# Mutations in a minibinder against a Bacteroidota NAD-binding protein

The target was an NAD-binding protein from Bacteroidota.

Target sequence: MKYLIIGLGNFGKTLAEELIDKGHEVIGVDNNEHIVDNIKDRISLAYILDATERSSLKALPLDEIDCAIVAIGQSMDSSLRTVAALKELSVKRIYARALDETHQSILGAMNIEKIFIPECYAARIFAEKFSSDIKRR

Starting binder sequence: QRSPAELGRALREALEEVVEELERSRDEDEEESEERAFRRFVDLFARLVSPGEDPAERERYRAELERHRGGFRAVFEARLVEVRQRRRQ

Folding the sequences together gives this model.
Amino acid sequence: MKYLIIGLGNFGKTLAEELIDKGHEVIGVDNNEHIVDNIKDRISLAYILDATERSSLKALPLDEIDCAIVAIGQSMDSSLRTVAALKELSVKRIYARALDETHQSILGAMNIEKIFIPECYAARIFAEKFSSDIKRR
Amino acid sequence: QRSPAELGRALREALEEVVEELERSRDEDEEESEERAFRRFVDLFARLVSPGEDPAERERYRAELERHRGGFRAVFEARLVEVRQRRRQ
């Protein structure tokens, strides 16, 4: 499959690398030049652009991707603007990271494919692992 | 308390209500009408995220939402564009 990942911080970068390792194609986007330079040789294509601007997103081959993943982790404002821009450009499958439950609720008003909070997912996995280790004693 | 999914659905319904009402009544100053509709959306959202009757709590949510006005405006405008596109087809 072909993924667009917007925001290449720790979560977005790791997700991009894991998807590449599973044989998928990844287009990565971040407005930070150093972040893009650090990952560009590890993924299919990498772009430096401001995803909150609809005109910048038009430069991407949006009709060729299977889904877009908004992995912006530091600004709820940037996240909302990016999701809105993708919706206006008729991207069909949008997944979005939320910073907290309030951000998750707001994204829910936009009727996108899935909203997730990575820290909550990780905590649930760790809780199961810790509980399992205790039971084995 | 309401799950984030339940709250998201309620917020989507509120957004739909505001946008549909705007489109029914847009025979006046379009910019002023859009601003009124956006303010109504923010007010409805603040009420949904603070379901209690405590005015101070509701105002705190409203103030937090205003700190992210640009993103909220983008949410409102994306839905407005979508509705307008459907009506032209």

All structures and binding effects described here were inferred by computation, not measured.

## Step 1: F45I and V75Y

In the starting binder, the first baseline, Phe45 on helix 2 packed against target Ile106, and Val75 on helix 3 against target Leu80 and Met110. The predicted effect of mutating both was negative, and the baseline stayed. The variant could not be placed reliably. Tyrosine may have been too bulky, but the change at 45 could also have been responsible.

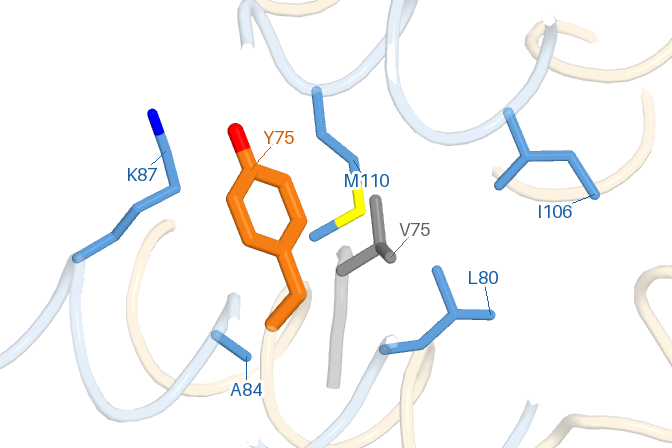
V75Y near target Leu80, Ile106 and Met110, with the old side chain gray, the new one orange and target residues blue. Only one of the repeated predictions is pictured each time, with dashes for its possible hydrogen bonds; only those that persist from model to model count as bonds in the text.

## Step 2: L11V and E64K

Leu11 on helix 1 rested on target Ser105, while Glu64 on helix 3 had no lasting target contact. The pair was expected to help and became the baseline. Val11 packed against target Ala109, and Lys64 formed a salt bridge with target Asp100 and a hydrogen bond to Thr102. Binder Phe45 gained target Ser105, although Pro4 lost target Glu101 and Gln104, and Arg12 lost target Asn111. A positive charge plausibly suited the nearby aspartate, but this step did not separate the mutations.

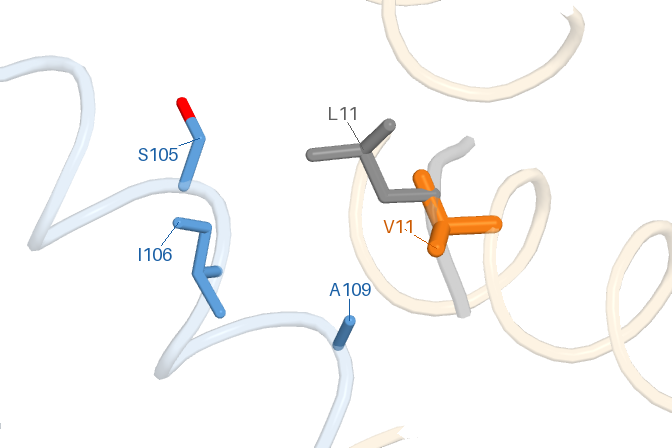
L11V beside target Ser105, Ile106 and Ala109.

## Step 3: F72L

Phe72 on helix 3 lay against target Ile106. With leucine, the modelled interaction was about as strong, and the baseline kept phenylalanine. Leu72 also reached Ile106, suggesting that this hydrophobic contact did not require a ring.

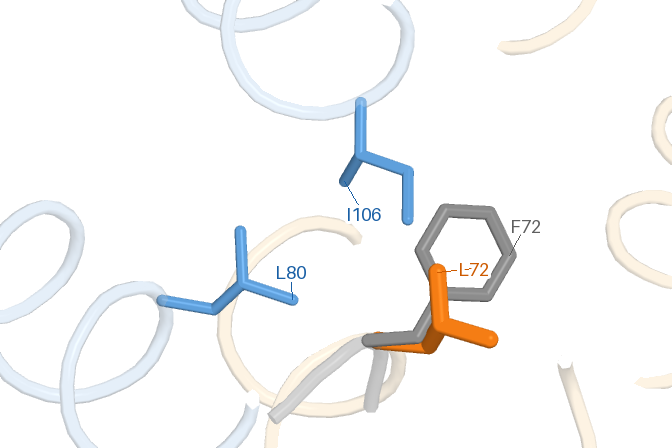
F72L with target Leu80 and Ile106.

## Step 4: A78I

Ala78 on helix 3 touched target Ala84 and Glu88. Isoleucine was expected to hurt and was dropped. It kept both partners, but binder Ala74 lost target Arg81, perhaps because the larger, branched side chain propped the helix away.

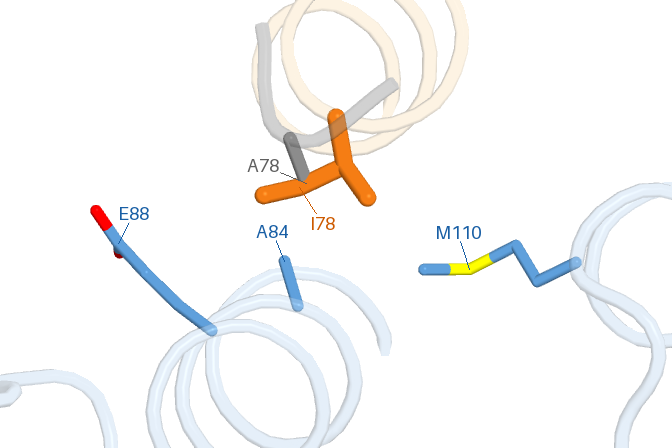
A78I near target Ala84, Glu88 and Met110.

## Step 5: V75Q

Val75 sat against target Leu80, Ile106 and Met110. The glutamine variant was expected to be a much weaker binder and was discarded. No dependable complex emerged. A longer, polar side chain probably fitted poorly among hydrophobic residues that offered its amide little hydrogen bonding.

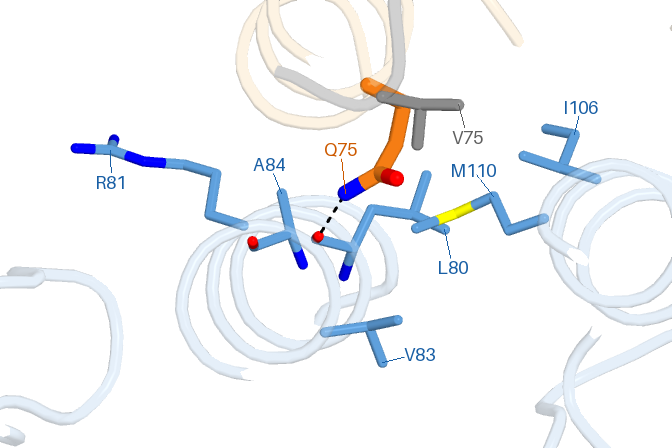
V75Q among target Leu80, Ala84, Ile106 and Met110.

## Step 6: V11L

This mutation restored the original leucine in place of Val11, which contacted target Ala109. The modelled interaction got weaker, so valine stayed. Leu11 touched target Ser105 and Ala109, and binder Pro4 regained target Gln104, but Phe45 lost Ser105. The reversal supported a benefit from valine itself, possibly because its shorter side chain left room for Phe45.

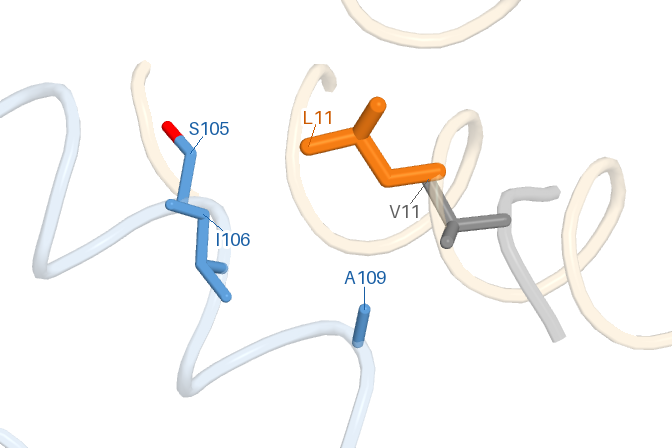
V11L beside target Ser105, Ile106 and Ala109.

## Step 7: F45W and K64R

Phe45 packed against target Ser105 and Ile106, while Lys64 engaged target Asp100 and Thr102. The predicted effect was strongly negative, and neither mutation was kept. The binder's position became uncertain. Both changes preserved the general chemistry while adding bulk, so fit may have been the problem at either site.

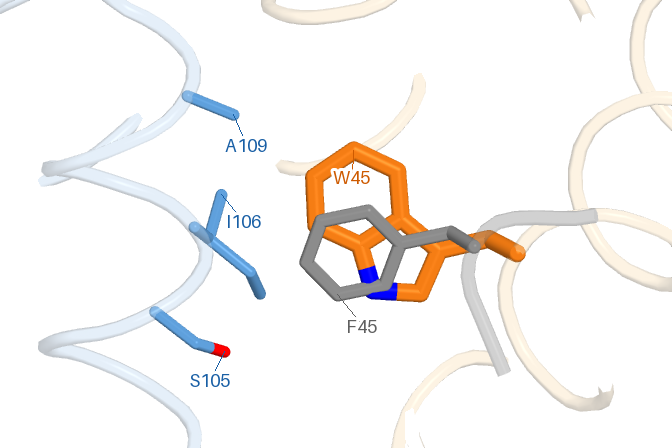
F45W with target Ser105, Ile106 and Ala109.

## Step 8: A74K and E77D

On helix 3, Ala74 lay against target Arg81, and Glu77 only grazed target Glu88. These mutations were expected to hurt greatly and were left behind. There was no trustworthy arrangement to inspect. Repulsion between Lys74 and Arg81 was one possible cause, and aspartate's poorer tendency to form helices was another.

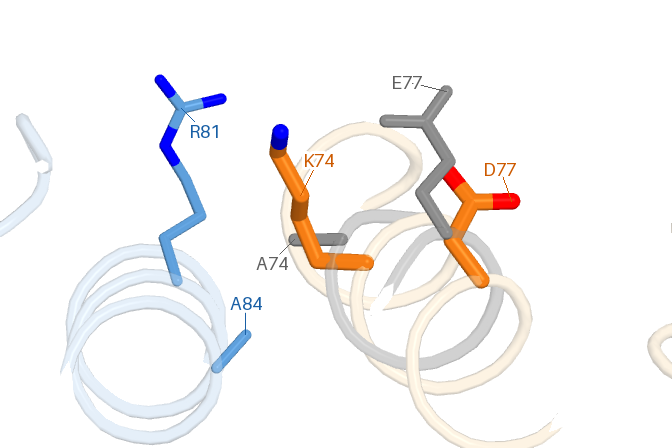
A74K and E77D near target Arg81 and Ala84.

## Step 9: F72Y and A74S

Phe72 contacted target Ile106, and Ala74 target Arg81. With a hydroxyl added to each, the design was expected to be a weaker binder, and the baseline held. Tyr72 reached target Met76 and Leu80 as well as Ile106, Ser74 stayed on Arg81, and binder Phe45 lost target Ser105. The cost of partly burying either hydroxyl may have outweighed the wider packing.

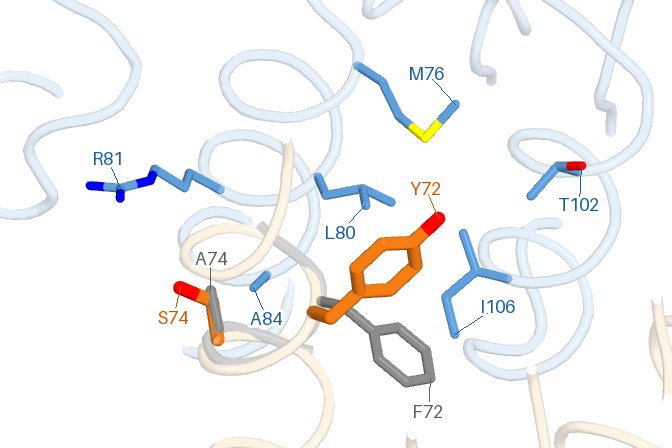
F72Y and A74S with target Met76, Leu80, Arg81 and Ile106.

## Step 10: L7D and F45L

Leu7 on helix 1 rested on target Ser105, and Phe45 on target Ser105 and Ile106. The modelled interaction got weaker, and the pair was dropped. Its contacts could not be assigned with confidence. Aspartate may have been costly to shield from water, or leucine may have filled less of the ring's space.

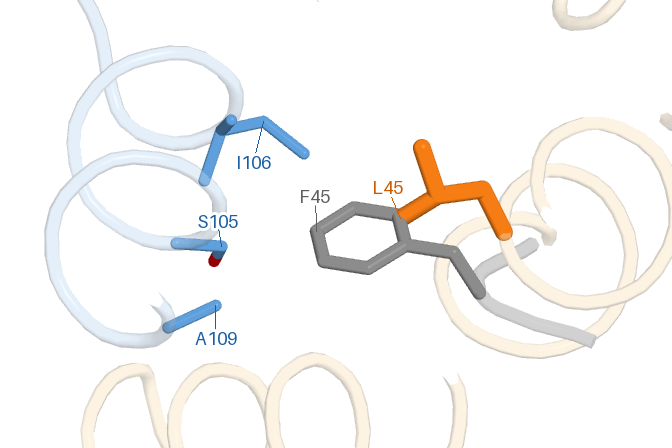
F45L beside target Ser105, Ile106 and Ala109.

## Step 11: H68F

His68 on helix 3 packed against target Met76. Phenylalanine had a large negative predicted effect, so histidine stayed. No reliable binding mode was found, and the old contact did not explain the loss, since phenylalanine usually suits methionine. Histidine's smaller size or polarity may have mattered.

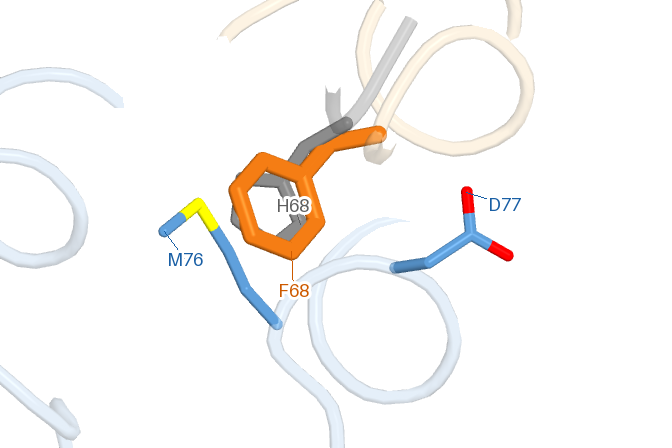
H68F near target Met76 and Asp77.

## Step 12: L7Q and A74E

Leu7 touched target Ser105, and Ala74 touched target Arg81. The variant was expected to be a far weaker binder and was set aside. Although glutamate could in principle pair with Arg81, no convincing complex formed in the model. Crowding at 74 or lost hydrophobic packing at 7 could have been responsible.

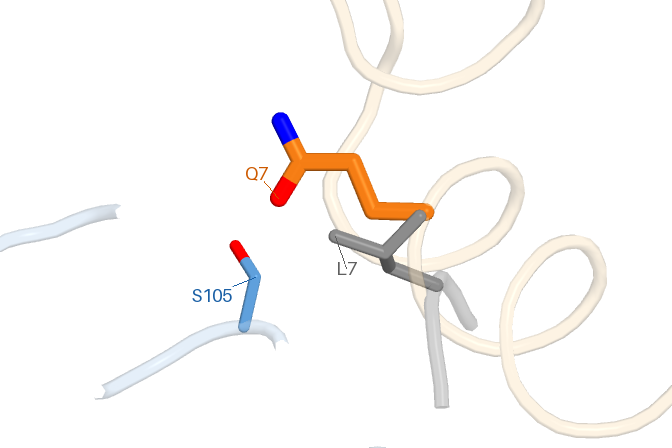
L7Q beside target Ser105, with the variant superimposed on the baseline's pose.

## Step 13: L65K and G71D

On helix 3, Leu65 contacted target Ile106, and the backbone of Gly71 hydrogen-bonded to target Asp77. The modelled interaction got much weaker, and both mutations were discarded. The binder had no well-defined placement. Lysine may have brought charge into a hydrophobic contact, while aspartate may have crowded and repelled Asp77.

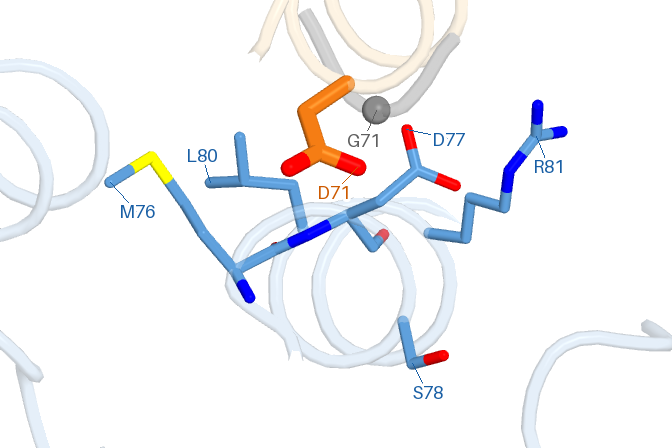
G71D near target Met76, Asp77 and Arg81, with the variant overlaid on the baseline's pose.

## Step 14: R79V

Arg79 on helix 3 made only glancing contact with target Ala109. The predicted effect of valine was positive, and it joined the baseline. Val79 had no persistent target partner. Elsewhere, binder Pro4 regained target Gln104 and Arg12 hydrogen-bonded to the backbone of target Ala109, while Ala78 lost target Glu88. The benefit was probably indirect, perhaps through a small shift in how the binder sat.

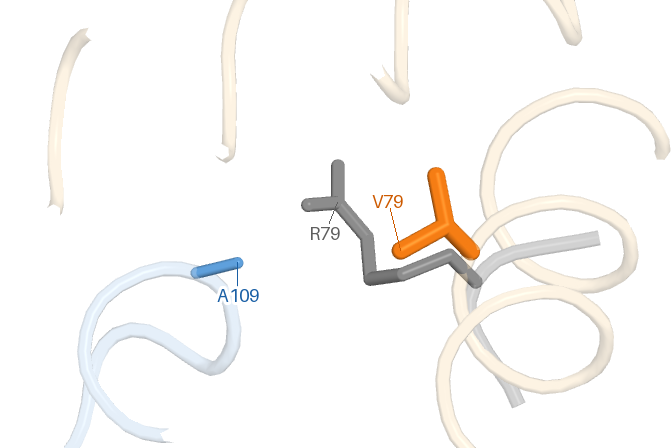
R79V with target Ala109.

## Step 15: K64R and V75Y

Lys64 paired with target Asp100 and touched Thr102, while Val75 lay on target Leu80, Ile106 and Met110. Together, the mutations were expected to hurt badly, and the baseline was unchanged. The complex could not be modelled confidently. Each mutation had appeared in an earlier unfavorable pair, but neither was tested alone, so crowding by tyrosine remained only a plausible cause.

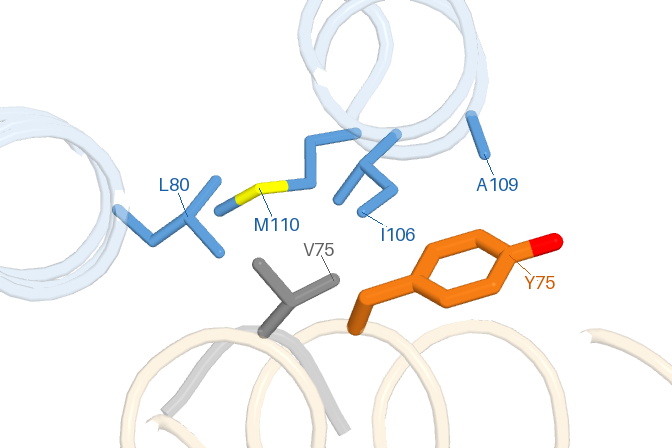
V75Y among target Leu80, Ile106, Ala109 and Met110.

## Step 16: A74R and V75I

Ala74 rested on target Arg81, and Val75 on target Leu80, Ile106 and Met110. A far weaker interaction was predicted, and the pair was not kept. No secure placement emerged. Arginine may have repelled Arg81, or even isoleucine's extra carbon may have been too much at 75.

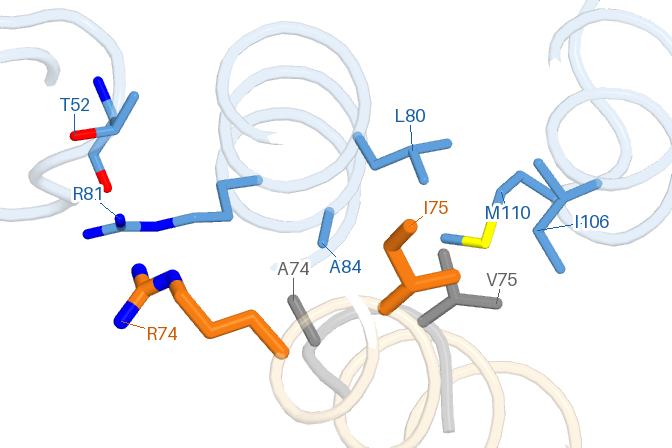
A74R and V75I near target Leu80, Arg81, Ile106 and Met110, with the variant superimposed on the baseline's pose.

## Step 17: F45K and G70K

Phe45 now covered target Thr102, Ser105 and Ile106, and Gly70 on helix 3 made a backbone hydrogen bond to target Asp77. The two lysines were expected to hurt and were dropped. Lys45 hydrogen-bonded to Ser105 and still touched Ile106, but not Thr102. Lys70 kept the backbone bond while bringing its charge close to target Arg81. Reduced packing, repulsion or both could have explained the result.

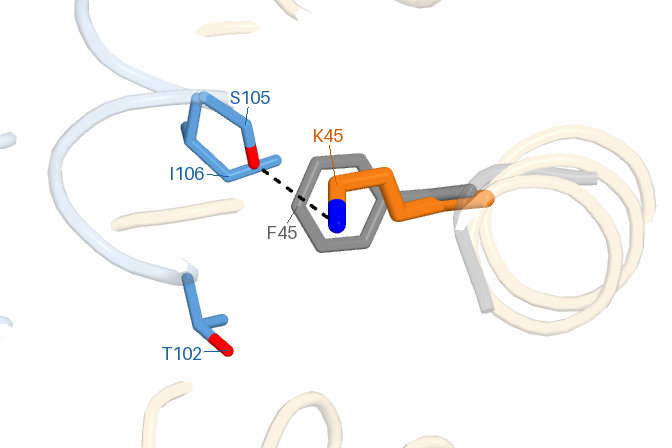
F45K beside target Thr102, Ser105 and Ile106.

## Step 18: Y61M and G70S

Tyr61 on helix 3 brushed target Thr102, and the Gly70 backbone bonded to target Asp77. The modelled interaction got stronger, and both mutations were kept. Met61 still only brushed Thr102, while Ser70 lightly touched target Asp77 and Arg81 without the backbone bond. These contacts did not explain the gain, and neither mutation could be credited alone.

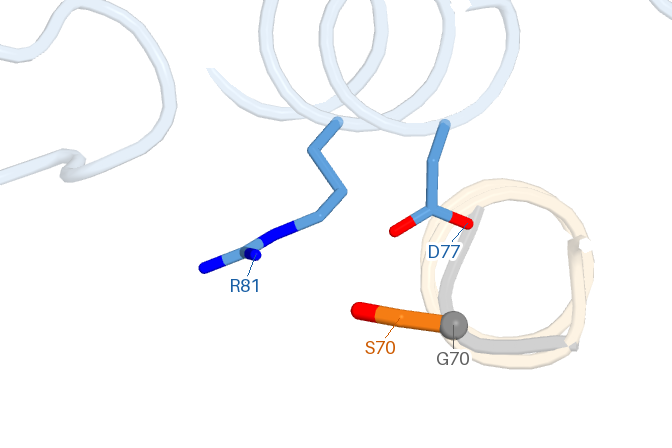
G70S near target Asp77 and Arg81.

## L11V, Y61M, E64K, G70S and R79V together

The design from step 18 was the best overall. It had a confidently predicted interface and was expected to be a much stronger binder than the start.

Final binder sequence: QRSPAELGRAVREALEEVVEELERSRDEDEEESEERAFRRFVDLFARLVSPGEDPAERERMRAKLERHRSGFRAVFEAVLVEVRQRRRQ

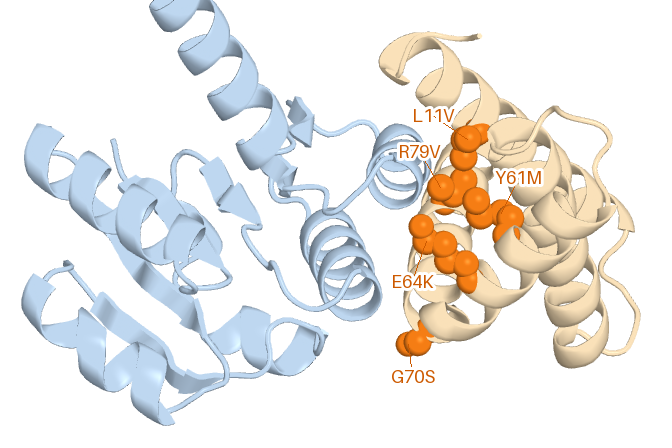
The whole final complex, with the target pale blue, the binder pale orange and side chains that differ from the start as orange spheres.

## What the predictions favored

The predictions favored closely fitted hydrophobic side chains against target Leu80, Ile106, Ala109 and Met110, supplied by binder Val11, Phe41, Phe45, Phe72 and Val75. Valine was preferred to leucine at 11 and strongly preferred to glutamine at 75, while 72 accepted phenylalanine or leucine. Every replacement of Phe45 fared worse, though always alongside another mutation.

Around this core, the favored binder had Lys64 paired with target Asp100, His68 on target Met76, the Gly71 backbone bonded to target Asp77, and Leu7 on target Ser105. Alanine suited 74 and 78, facing target Arg81 and Ala84. At the margins, Val79 and the combination of Met61 and Ser70 were favored despite little direct contact.

The predictions argued against phenylalanine at 68, a polar side chain at 75 and extra bulk at 78. Less certainly, because the evidence came from paired mutations, they also argued against enlarging 74 or 75, putting charges into hydrophobic contacts, and placing like charges beside target Asp77 or Arg81.